# Minibinder edits against a Gemmatimonas beta-propeller

A binder at this site had to cover aromatic and aliphatic side chains while also accommodating the charged and polar groups around them, which are costly to strip of water. The target was a YNCE-like beta-propeller domain-containing protein from Gemmatimonas, and the binder was a helical minibinder of 93 residues. Every structure and effect described here was computed rather than measured.

Target sequence: MIPAFRISAGAIASALTIGAIALPAQQAAHAGHGAASVAAQAPAGPGVYELASDGKGSLFVAFAGSRDKPGGGLITYDAATLKEKKRVELGSSAPYGMGINSKTGILYTTNTRAGNITAIEAASGKIVATITDPTEANAHLFRVLVDEASNTVYASVTGGRIWVIDGKTNTLTRVLENIGATTIGLALDPASNQLYAANMGHNQVAVIDLKSGRVTRRISTDGKRSSMLALDAATSRLFVSNQESGDVSVIDLKENKVIKTIPTGGGALGMSYVPQHGRVYVANRQAGTVSIIDAKTLDKVADVPVAGYPNTVFVDAKGDVFVTSKLKTAKDAQPAGDLVVRMSAPTLVP

Starting binder: GEEERRAALRLLAAVRKALNKIDNDNDHELAFMFYLLDLEGIVRELGDEEARRLTDRAFAALRAYRKTLSKKDEEALKRAMERLIRRVRERLQ

Computed backbone of the complex, before any changes:
């Protein structure tokens, strides 16, 4: 029972070092004519995890630092070109999760080492708040989810809690308790007032009624080390990545059961649902691919090679798909560290 | 039961393996942290006060290591974890 993200990192890094260097943006652009491919990539800071978009042409990438280059920060890119526009150093903060309210322009980073959340004005890089729970000295915060309409921020605490933050005041207003074990992935359906949380320690999804703040249902994923979530609210289907089993579980939320398990690749982790494409994108960290699932048929329709160990998939408001990917070897001499990747859209569905 | 005991022993092995790689990169640090959280759950189920105290010391050592990333704090974390792992193994026998 060894987690996928700790297995063979050295061996995969060695193989991917050669492949990552050899897969330039020109190759990605050519492959985009009739199939999903890498359209562009750029160096990012060391220790990348999450990314966000303002919907106005900027892409934000958090980096947590590495042993060789300690210190975390935030990089702002032009989303179309992946040209770096700005870099903010955050010092000992190690931002892992990130979200933005594009209406307010406030970024939220989960600082897993510091046990707090930083609210940052995206345009200036100015820190406008540091959010803590004084009763929880060792919060291990990970995933951030922003509901832009209500201006509410949700953050998973891996010990089985969820912080609820009022984005108007940037203050912690509730802590949802008893969510589960090793709680990481989050998805929200504001229309039904339901929050979904992945409990990796139990291979389970907790369904949370936001009015009561309580877990009302627990649904087994039938996978191993279930981590991230993507919601298709229109069909009441929840996609769950399973890192250790290398697949995606599809839960029918009306029937509270898994209706399909889709093999994708070792280390299945970051996911996003893209309604504009009718697609779910899945980063398979150990396999070195991004899988694409047709959300209607529930068939895997593509596997796209990505340099390094792809870990996060993000979709902006326009439906553009971005991936962070880790390069593990210092011997690769990558001056900016890991990668940010922009995917081309597949042309498989006219 | 016997299946739970075997799973706990596998977790102890996973914790030690991740700990030995904690200085490689932040992915190995995260793996160790997730396994330590799973181990805390086992300690809670055991109801053993010594294991609980050793778990608290392990998290304190992890906090110190995460602030400095120093070899000294890494060594202190490894010592705290070996004590905890030994105690839990004893209670699983």
């Amino acid at each position: 029972m060894i987690p996928a993200f700790r297995i063979s990192a050295g061996a995969i890094a060695s193989a991917l070092t050669i492949g990552a260097i050899a897969l330039p943006a020109q190759q990605a652009a050519h492959a985009g004519h009739g199939a999903a491919s890498v359209a562009a990539q750029a160096p990012a800071g060391p220790g990348v995890y999450e990314l966000a978009s303002d919907g106005k042409g900027s892409l934000f990438v958090a980096f947590a630092g590495s042993r060789d280059k300690p210190g975390g920060g935030l990089i702002t890119y032009d989303a179309a070109t992946l040209k770096e526009k700005k870099r903010v150093e955050l010092g000992s903060s190690a931002p892992y999760g990130m979200g933005i309210n594009s209406k307010t322009g406030i970024l939220y980073t989960t600082n897993t080492r510091a046990g707090n959340i930083t609210a940052i004005e995206a345009a200036s890089g100015k820190i406008v708040a540091t959010i803590t729970d004084p009763t929880e000295a060792n919060a291990h915060l990970f995933r951030v989810l922003v509901d832009e309409a209500s201006n509410t921020v949700y953050a998973s605490v891996t010990g089985g809690r969820i912080w609820v933050i009022d984005g108007k005041t940037n203050t912690l207003t509730r802590v949802l308790e008893n969510i589960g074990a090793t709680t990481i992935g989050l998805a929200l359906d504001p229309a039904s007032n339901q929050l979904y949380a992945a409990n990796m320690g139990h291979n389970q999804v907790a369904v949370i009624d936001l009015k009561s703040g309580r877990v009302t249902r627990r649904i087994s994923t039938d996978g191993k080390r279930s981590s991230m979530l993507a919601l298709d609210a229109a069909t009441s289907r929840l996609f769950v990545s399973n890192q250790e089993s290398g697949d995606v579980s599809v839960i029918d939320l009306k029937e509270n059961k898994v209706i399909k398990t889709i093999p994708t690749g070792g280390g299945a982790l970051g996911m996003s649902y893209v309604p504009q494409h009718g697609r779910v994108y899945v980063a398979n960290r150990q396999a070195g691919t991004v899988s694409i699932i047709d959300a209607k048929t529930l068939d895997k329709v593509a596997d796209v090679p990505v340099a390094g160990y792809p870990n996060t998939v993000f979709v902006d408001a326009k439906g553009d798909v971005f991936v962070t990917s880790k390069l593990k070897t210092a011997k690769d001499a990558q001056p900016a560290g890991d990668l940010v990747v922009r995917m081309s859209a597949p042309t498989l569905v006219p | 039961g016997e299946e739970e005991r075997r799973a706990a022993l596998r977790l102890l092995a996973a914790v030690r393996k991740a700990l030995n790689k904690i200085d490689n990169d932040n992915d190995h640090e995260l793996a160790f942290m997730f396994y330590l959280l799973d181990l805390e759950g086992i300690v809670r189920e055991l109801g053993d006060e010594e294991a609980r105290r050793l778990t608290d010391r392990a998290f304190a050592a992890l906090r110190a290591y995460r602030k400095t990333l120093s070899k000294k704090d890494e060594e202190a974390l490894k010592r705290a974890m070996e004590r905890l792992i030994r105690r839990v193994r004893e209670r699983l026998q």

At the start, binder helix 2 laid L30, M33 and F34 against the target, flanked by the acidic D27, E29 and D38, while helix 3 met neighbouring target loops. All edits were to the binder, and each mutant was made from the best design so far, called the parent.

## A7L and A14W

Introducing A7L and A14W left the binder's predicted affinity about the same. In helix 1, A7 had only grazed target M1, and L7 found no steady partner. Neither alanine nor tryptophan held a contact at position 14. The pose shifted, but the added hydrophobic bulk apparently had little to rest on, and the parent was kept.

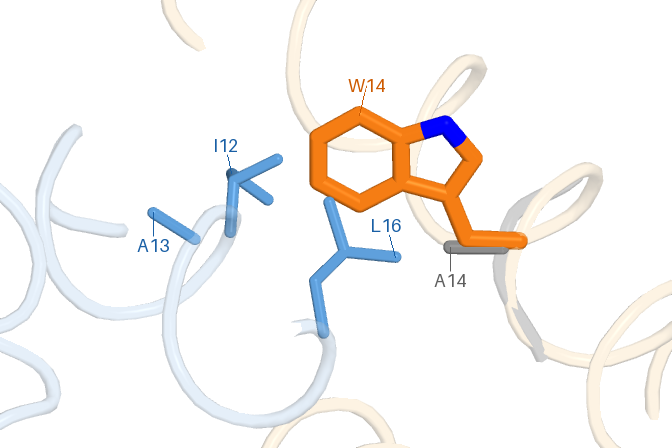
A14W near target I12, A13 and L16, with the old binder laid onto the new pose, the old side chain gray, the new one orange and target residues blue. Dashes in these pictures mark polar contacts in a single prediction; some don't hold up in repeat predictions, and the text doesn't count them.

## R66E

Carrying R66E, the modelled complex appeared far more stable than the parent. On helix 3, R66 had hydrogen-bonded to the backbone of target T112, but it also lay against target R113, bringing two positive charges together. In a different pose, E66 still packed on R113, made a backbone hydrogen bond with it, and added packing and a hydrogen bond to target H140. Relief of the repulsion and the new histidine contact probably both helped. This mutant became the parent.

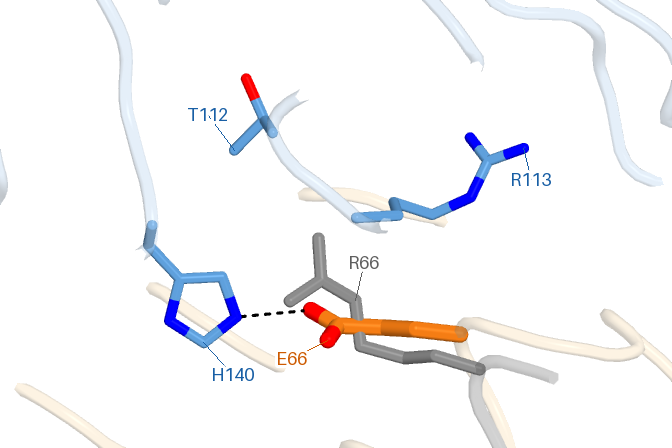
R66E with target T112, R113 and H140.

## L37Y and E74D

The short version for L37Y with E74D was better predicted binding. On helix 2, L37 had scarcely reached target T158 and T182. Y37 packed against target H140, T158 and G159 and hydrogen-bonded to H140, so its ring and hydroxyl seemed well suited to this partly polar patch. On helix 4, D74 formed a salt bridge with target R67, which E74 had only brushed. The pose changed too, and neither edit could be credited alone. Both were carried forward.

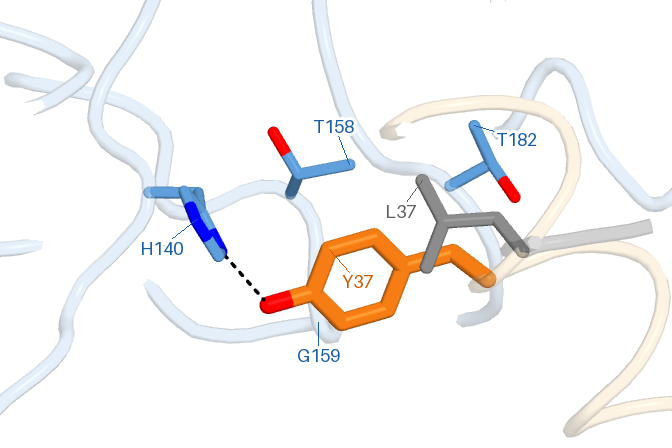
L37Y with target H140, T158, G159 and T182.

## N24K

The N24K mutant was predicted to be about as able to bind as the parent. N24 on helix 1 had rested against target R67, whereas K24 only skimmed target K328, and binder D23 lost its salt bridge to that lysine. These contacts seemed to count for little, and the parent stayed.

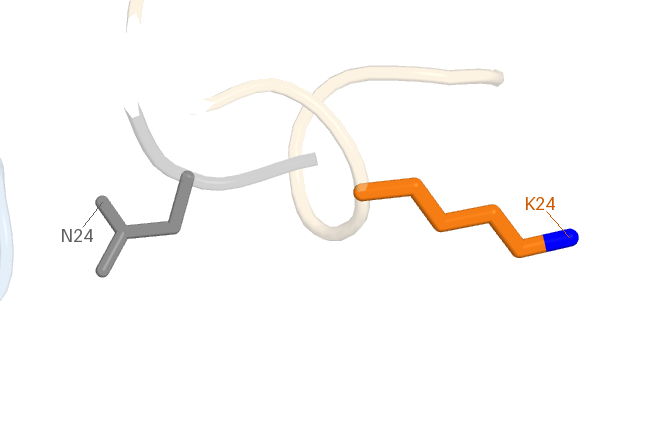
N24K, with the old binder laid onto the new pose.

## A7I and R63Q

If tested, A7I with R63Q was expected to come out far behind the parent. Position 7 had no steady contact before or after. On helix 3, R63 had packed on target N138 and hydrogen-bonded to its backbone and to target H140, but Q63 lay against target R113 instead. As the pose shifted, binder L30 also left target F142. Losing the arginine's hold on the loop was a plausible cause, though it was not isolated. Both edits were dropped.

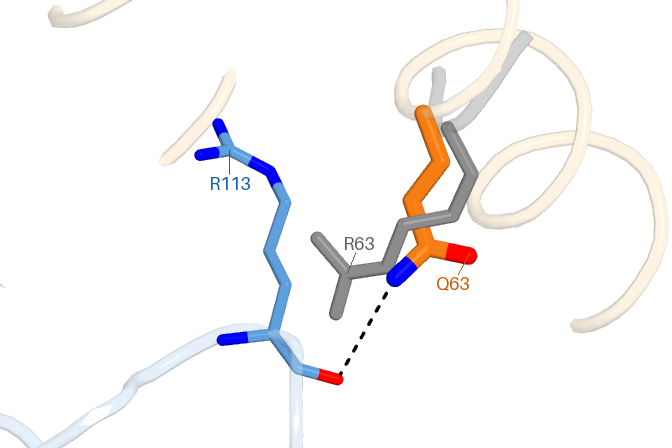
R63Q near target R113, with the old binder laid onto the new pose.

## R63Q and E66R

The computed change in binding for R63Q with E66R was a decrease. Binder Q63 kept packing and a hydrogen bond with target N138 but lacked the arginine's bond to target H140. Binder R66 bonded to H140 and the target T112 backbone, yet returned a positive charge to the side of target R113. Since either residue at 66 could bond to H140, charge looked the likelier reason to prefer glutamate, although both edits may have contributed here. The parent was retained.

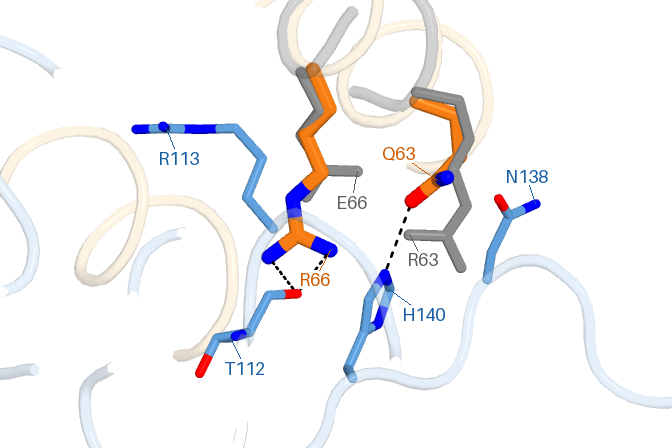
E66R and R63Q with target T112, R113, N138 and H140.

## D38A and R63Q

Introducing D38A and R63Q decreased the predicted affinity. Binder D38 had made a hydrogen bond to target T182 and a salt bridge to target R225, and alanine could supply neither. Binder Q63 again held target N138 without bonding to target H140. Either loss could have mattered, and new contacts from binder E29 and L69 did not make up the difference. Neither edit was kept.

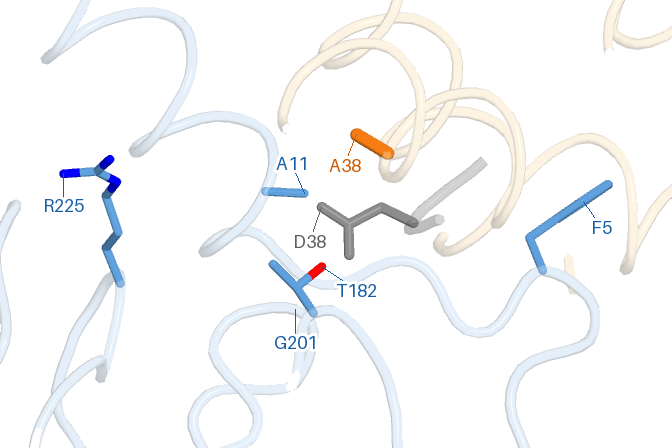
D38A with target residues including T182, G201 and R225.

## E4L and L30E

With E4L and L30E, the modelled complex appeared about as stable as the parent, which remained in place. Binder position 4 had no steady partner in either form. L30 had packed on target Y96 and F142, while E30 packed on target Y49 and F142 and hydrogen-bonded to Y49. Glutamate's methylene groups may have preserved some packing while its carboxylate found a polar partner.

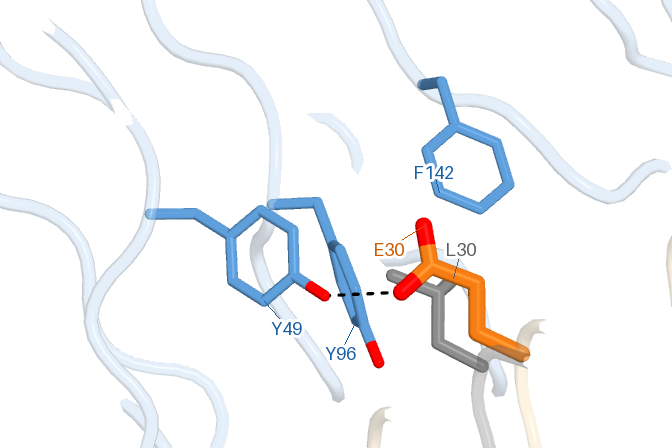
L30E with target Y49, Y96 and F142.

## E29D and R63Y

For E29D with R63Y, the prediction in short was no real change in binding. The shorter D29 kept the salt bridge to target R113. Y63 gave up the arginine's hydrogen bonds but packed on both target N138 and H140, suggesting that ring contact with this loop could stand in for them. The parent was unchanged.

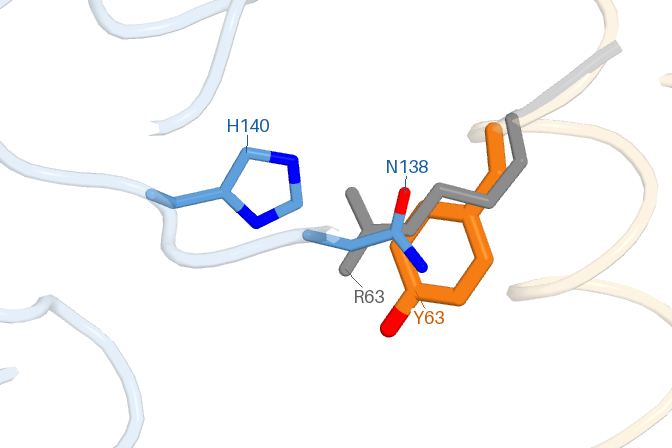
R63Y with target N138 and H140.

## D27E and M33N

D27E with M33N was predicted to leave the binder far less able to bind. D27 had packed against target R285 and K326 and formed salt bridges with both, whereas the longer E27 kept only the R285 bridge. M33 had packed on target T112 and H140. N33 touched only H140 and hydrogen-bonded to it, while binder Y37 lost its own bond to that histidine. Poorer charge placement, reduced nonpolar cover or both may have been responsible. These helix 2 edits were discarded.

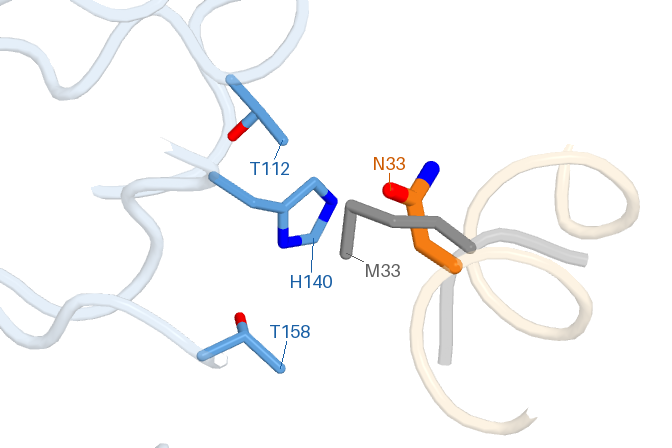
M33N with target T112, H140 and T158.

## D27E and D38S

In a test, D27E with D38S was expected to fall far behind the parent. The edits altered two binder aspartates that had paired with target R285, K326 and R225. The mutant could not be placed reliably on the target, so no new contacts were available to explain the result. The parent stood.

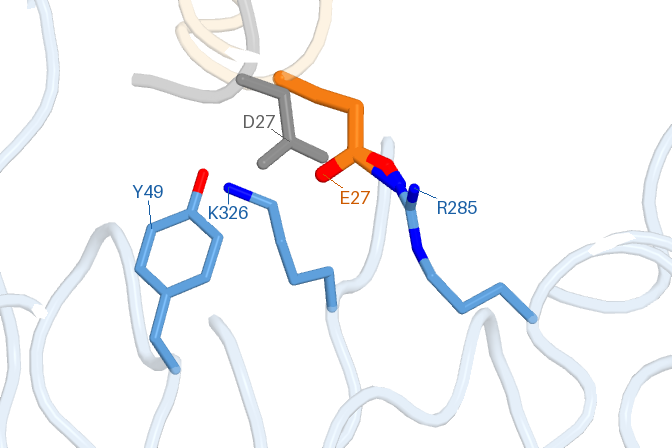
D27E with target Y49, R285 and K326.

## R10E and E45A

The computed change in binding for R10E with E45A was essentially none. R10 on helix 1 had sat near the like-charged target K224, while E10 made no steady contact. Position 45 on helix 2 had no lasting partner either way. The repulsion removed here was perhaps too weak to matter, and the edits were not carried forward.

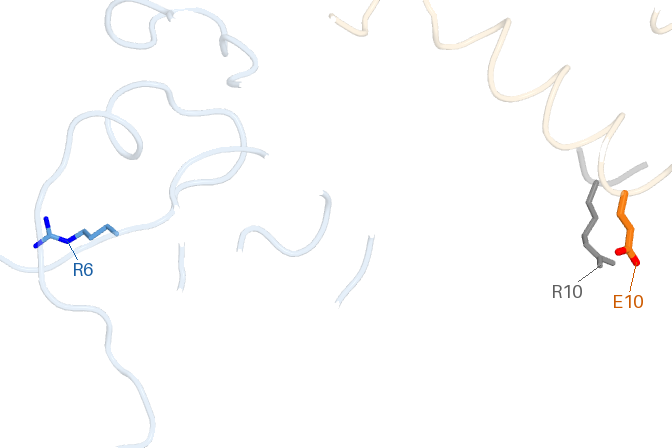
R10E with target R6.

## N24Q and N26L

Introducing N24Q and N26L increased the predicted affinity. Q24 only grazed target R67, where N24 had packed. On helix 2, N26 had packed on target G65 and S66 and hydrogen-bonded to the G65 backbone. L26 lost that bond but extended the packing to target A64. In the shifted pose, binder Y37 and F59 also gained contacts with target N138. Broader nonpolar cover by leucine was a reasonable explanation, though it was never tried alone. This mutant became the parent.

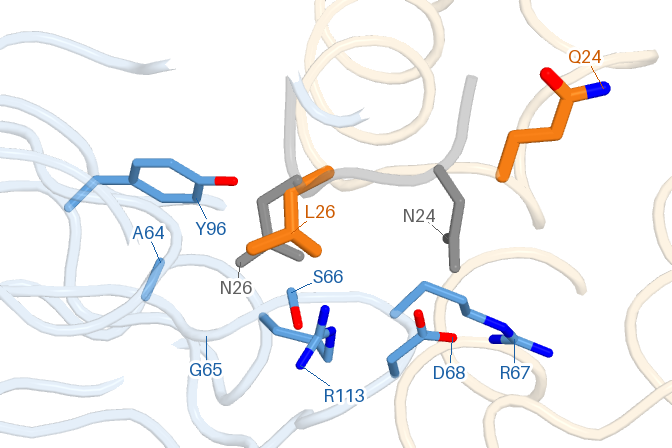
N26L and N24Q near target A64, G65, S66 and R67, with the old binder laid onto the new pose.

## Y37T and L62Y

Carrying Y37T and L62Y, the modelled complex appeared far less stable than the parent. The small T37 packed on target T158 and T182, giving up the tyrosine's contacts with target N138, H140 and G159. On helix 3, Y62 packed on H140, which L62 had hardly touched. Binder F59 left N138, and binder R63 lost a bond to the target A139 backbone. The result fitted an important role for Y37, though the bulkier Y62 might also have disturbed the fit. Both edits were dropped.

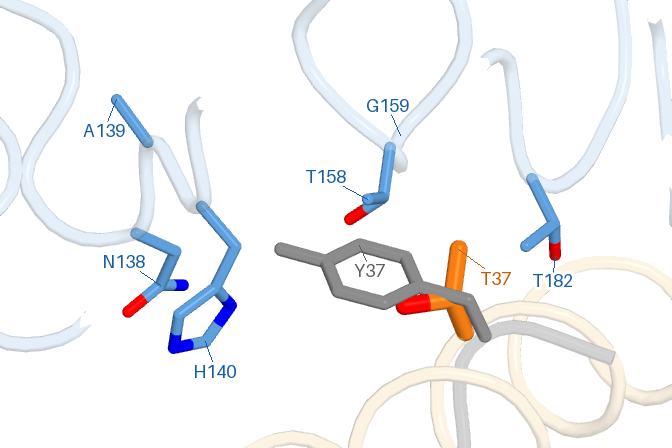
Y37T with target N138, A139, H140, T158, G159 and T182.

## The resulting design

The best design combined N24Q, N26L, L37Y, R66E and E74D. It was predicted to bind far better than the start, with a confidently modelled interface.

Final binder: GEEERRAALRLLAAVRKALNKIDQDLDHELAFMFYLYDLEGIVRELGDEEARRLTDRAFAALRAYEKTLSKKDDEALKRAMERLIRRVRERLQ

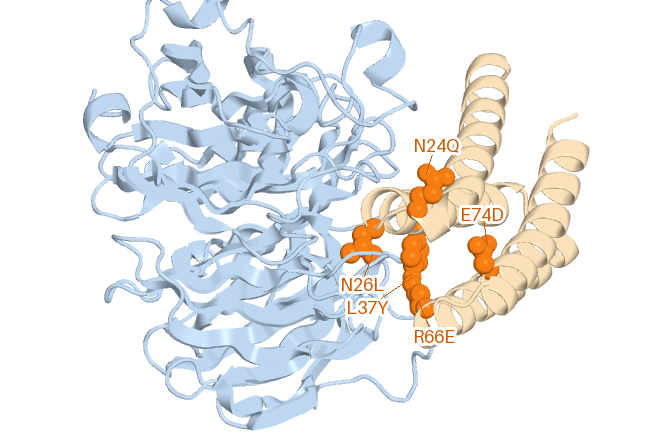
The whole final complex, with the target pale blue, the binder pale orange and side chains that differ from the start as orange spheres.

## What this target wanted from a binder

The predictions favored a binder whose helix 2 combined nonpolar packing with well-placed acids. L26, L30, M33 and F34 supplied the packing. F34, never edited, lay across target F142, T158, T182, I184 and M200, and position 30 tolerated glutamate. Binder D27, E29 and D38 paired with target K326, R113 and R225 respectively, and aspartate also served at 29.

Around target H140, the favored binder residues were tyrosine at 37, a large side chain such as arginine or tyrosine at 63, and glutamate at 66, the only gain traced to a single edit.

The clearest thing to avoid was a positive charge at binder position 66, beside target R113. The predictions also disfavored mutants that lengthened D27, removed the acid at 38, put small polar residues at 33 or 37, or placed glutamine at 63, though each of these came paired with another edit. Changes at binder positions 4, 10, 14 and 45, which had little or no target contact, brought no predicted benefit.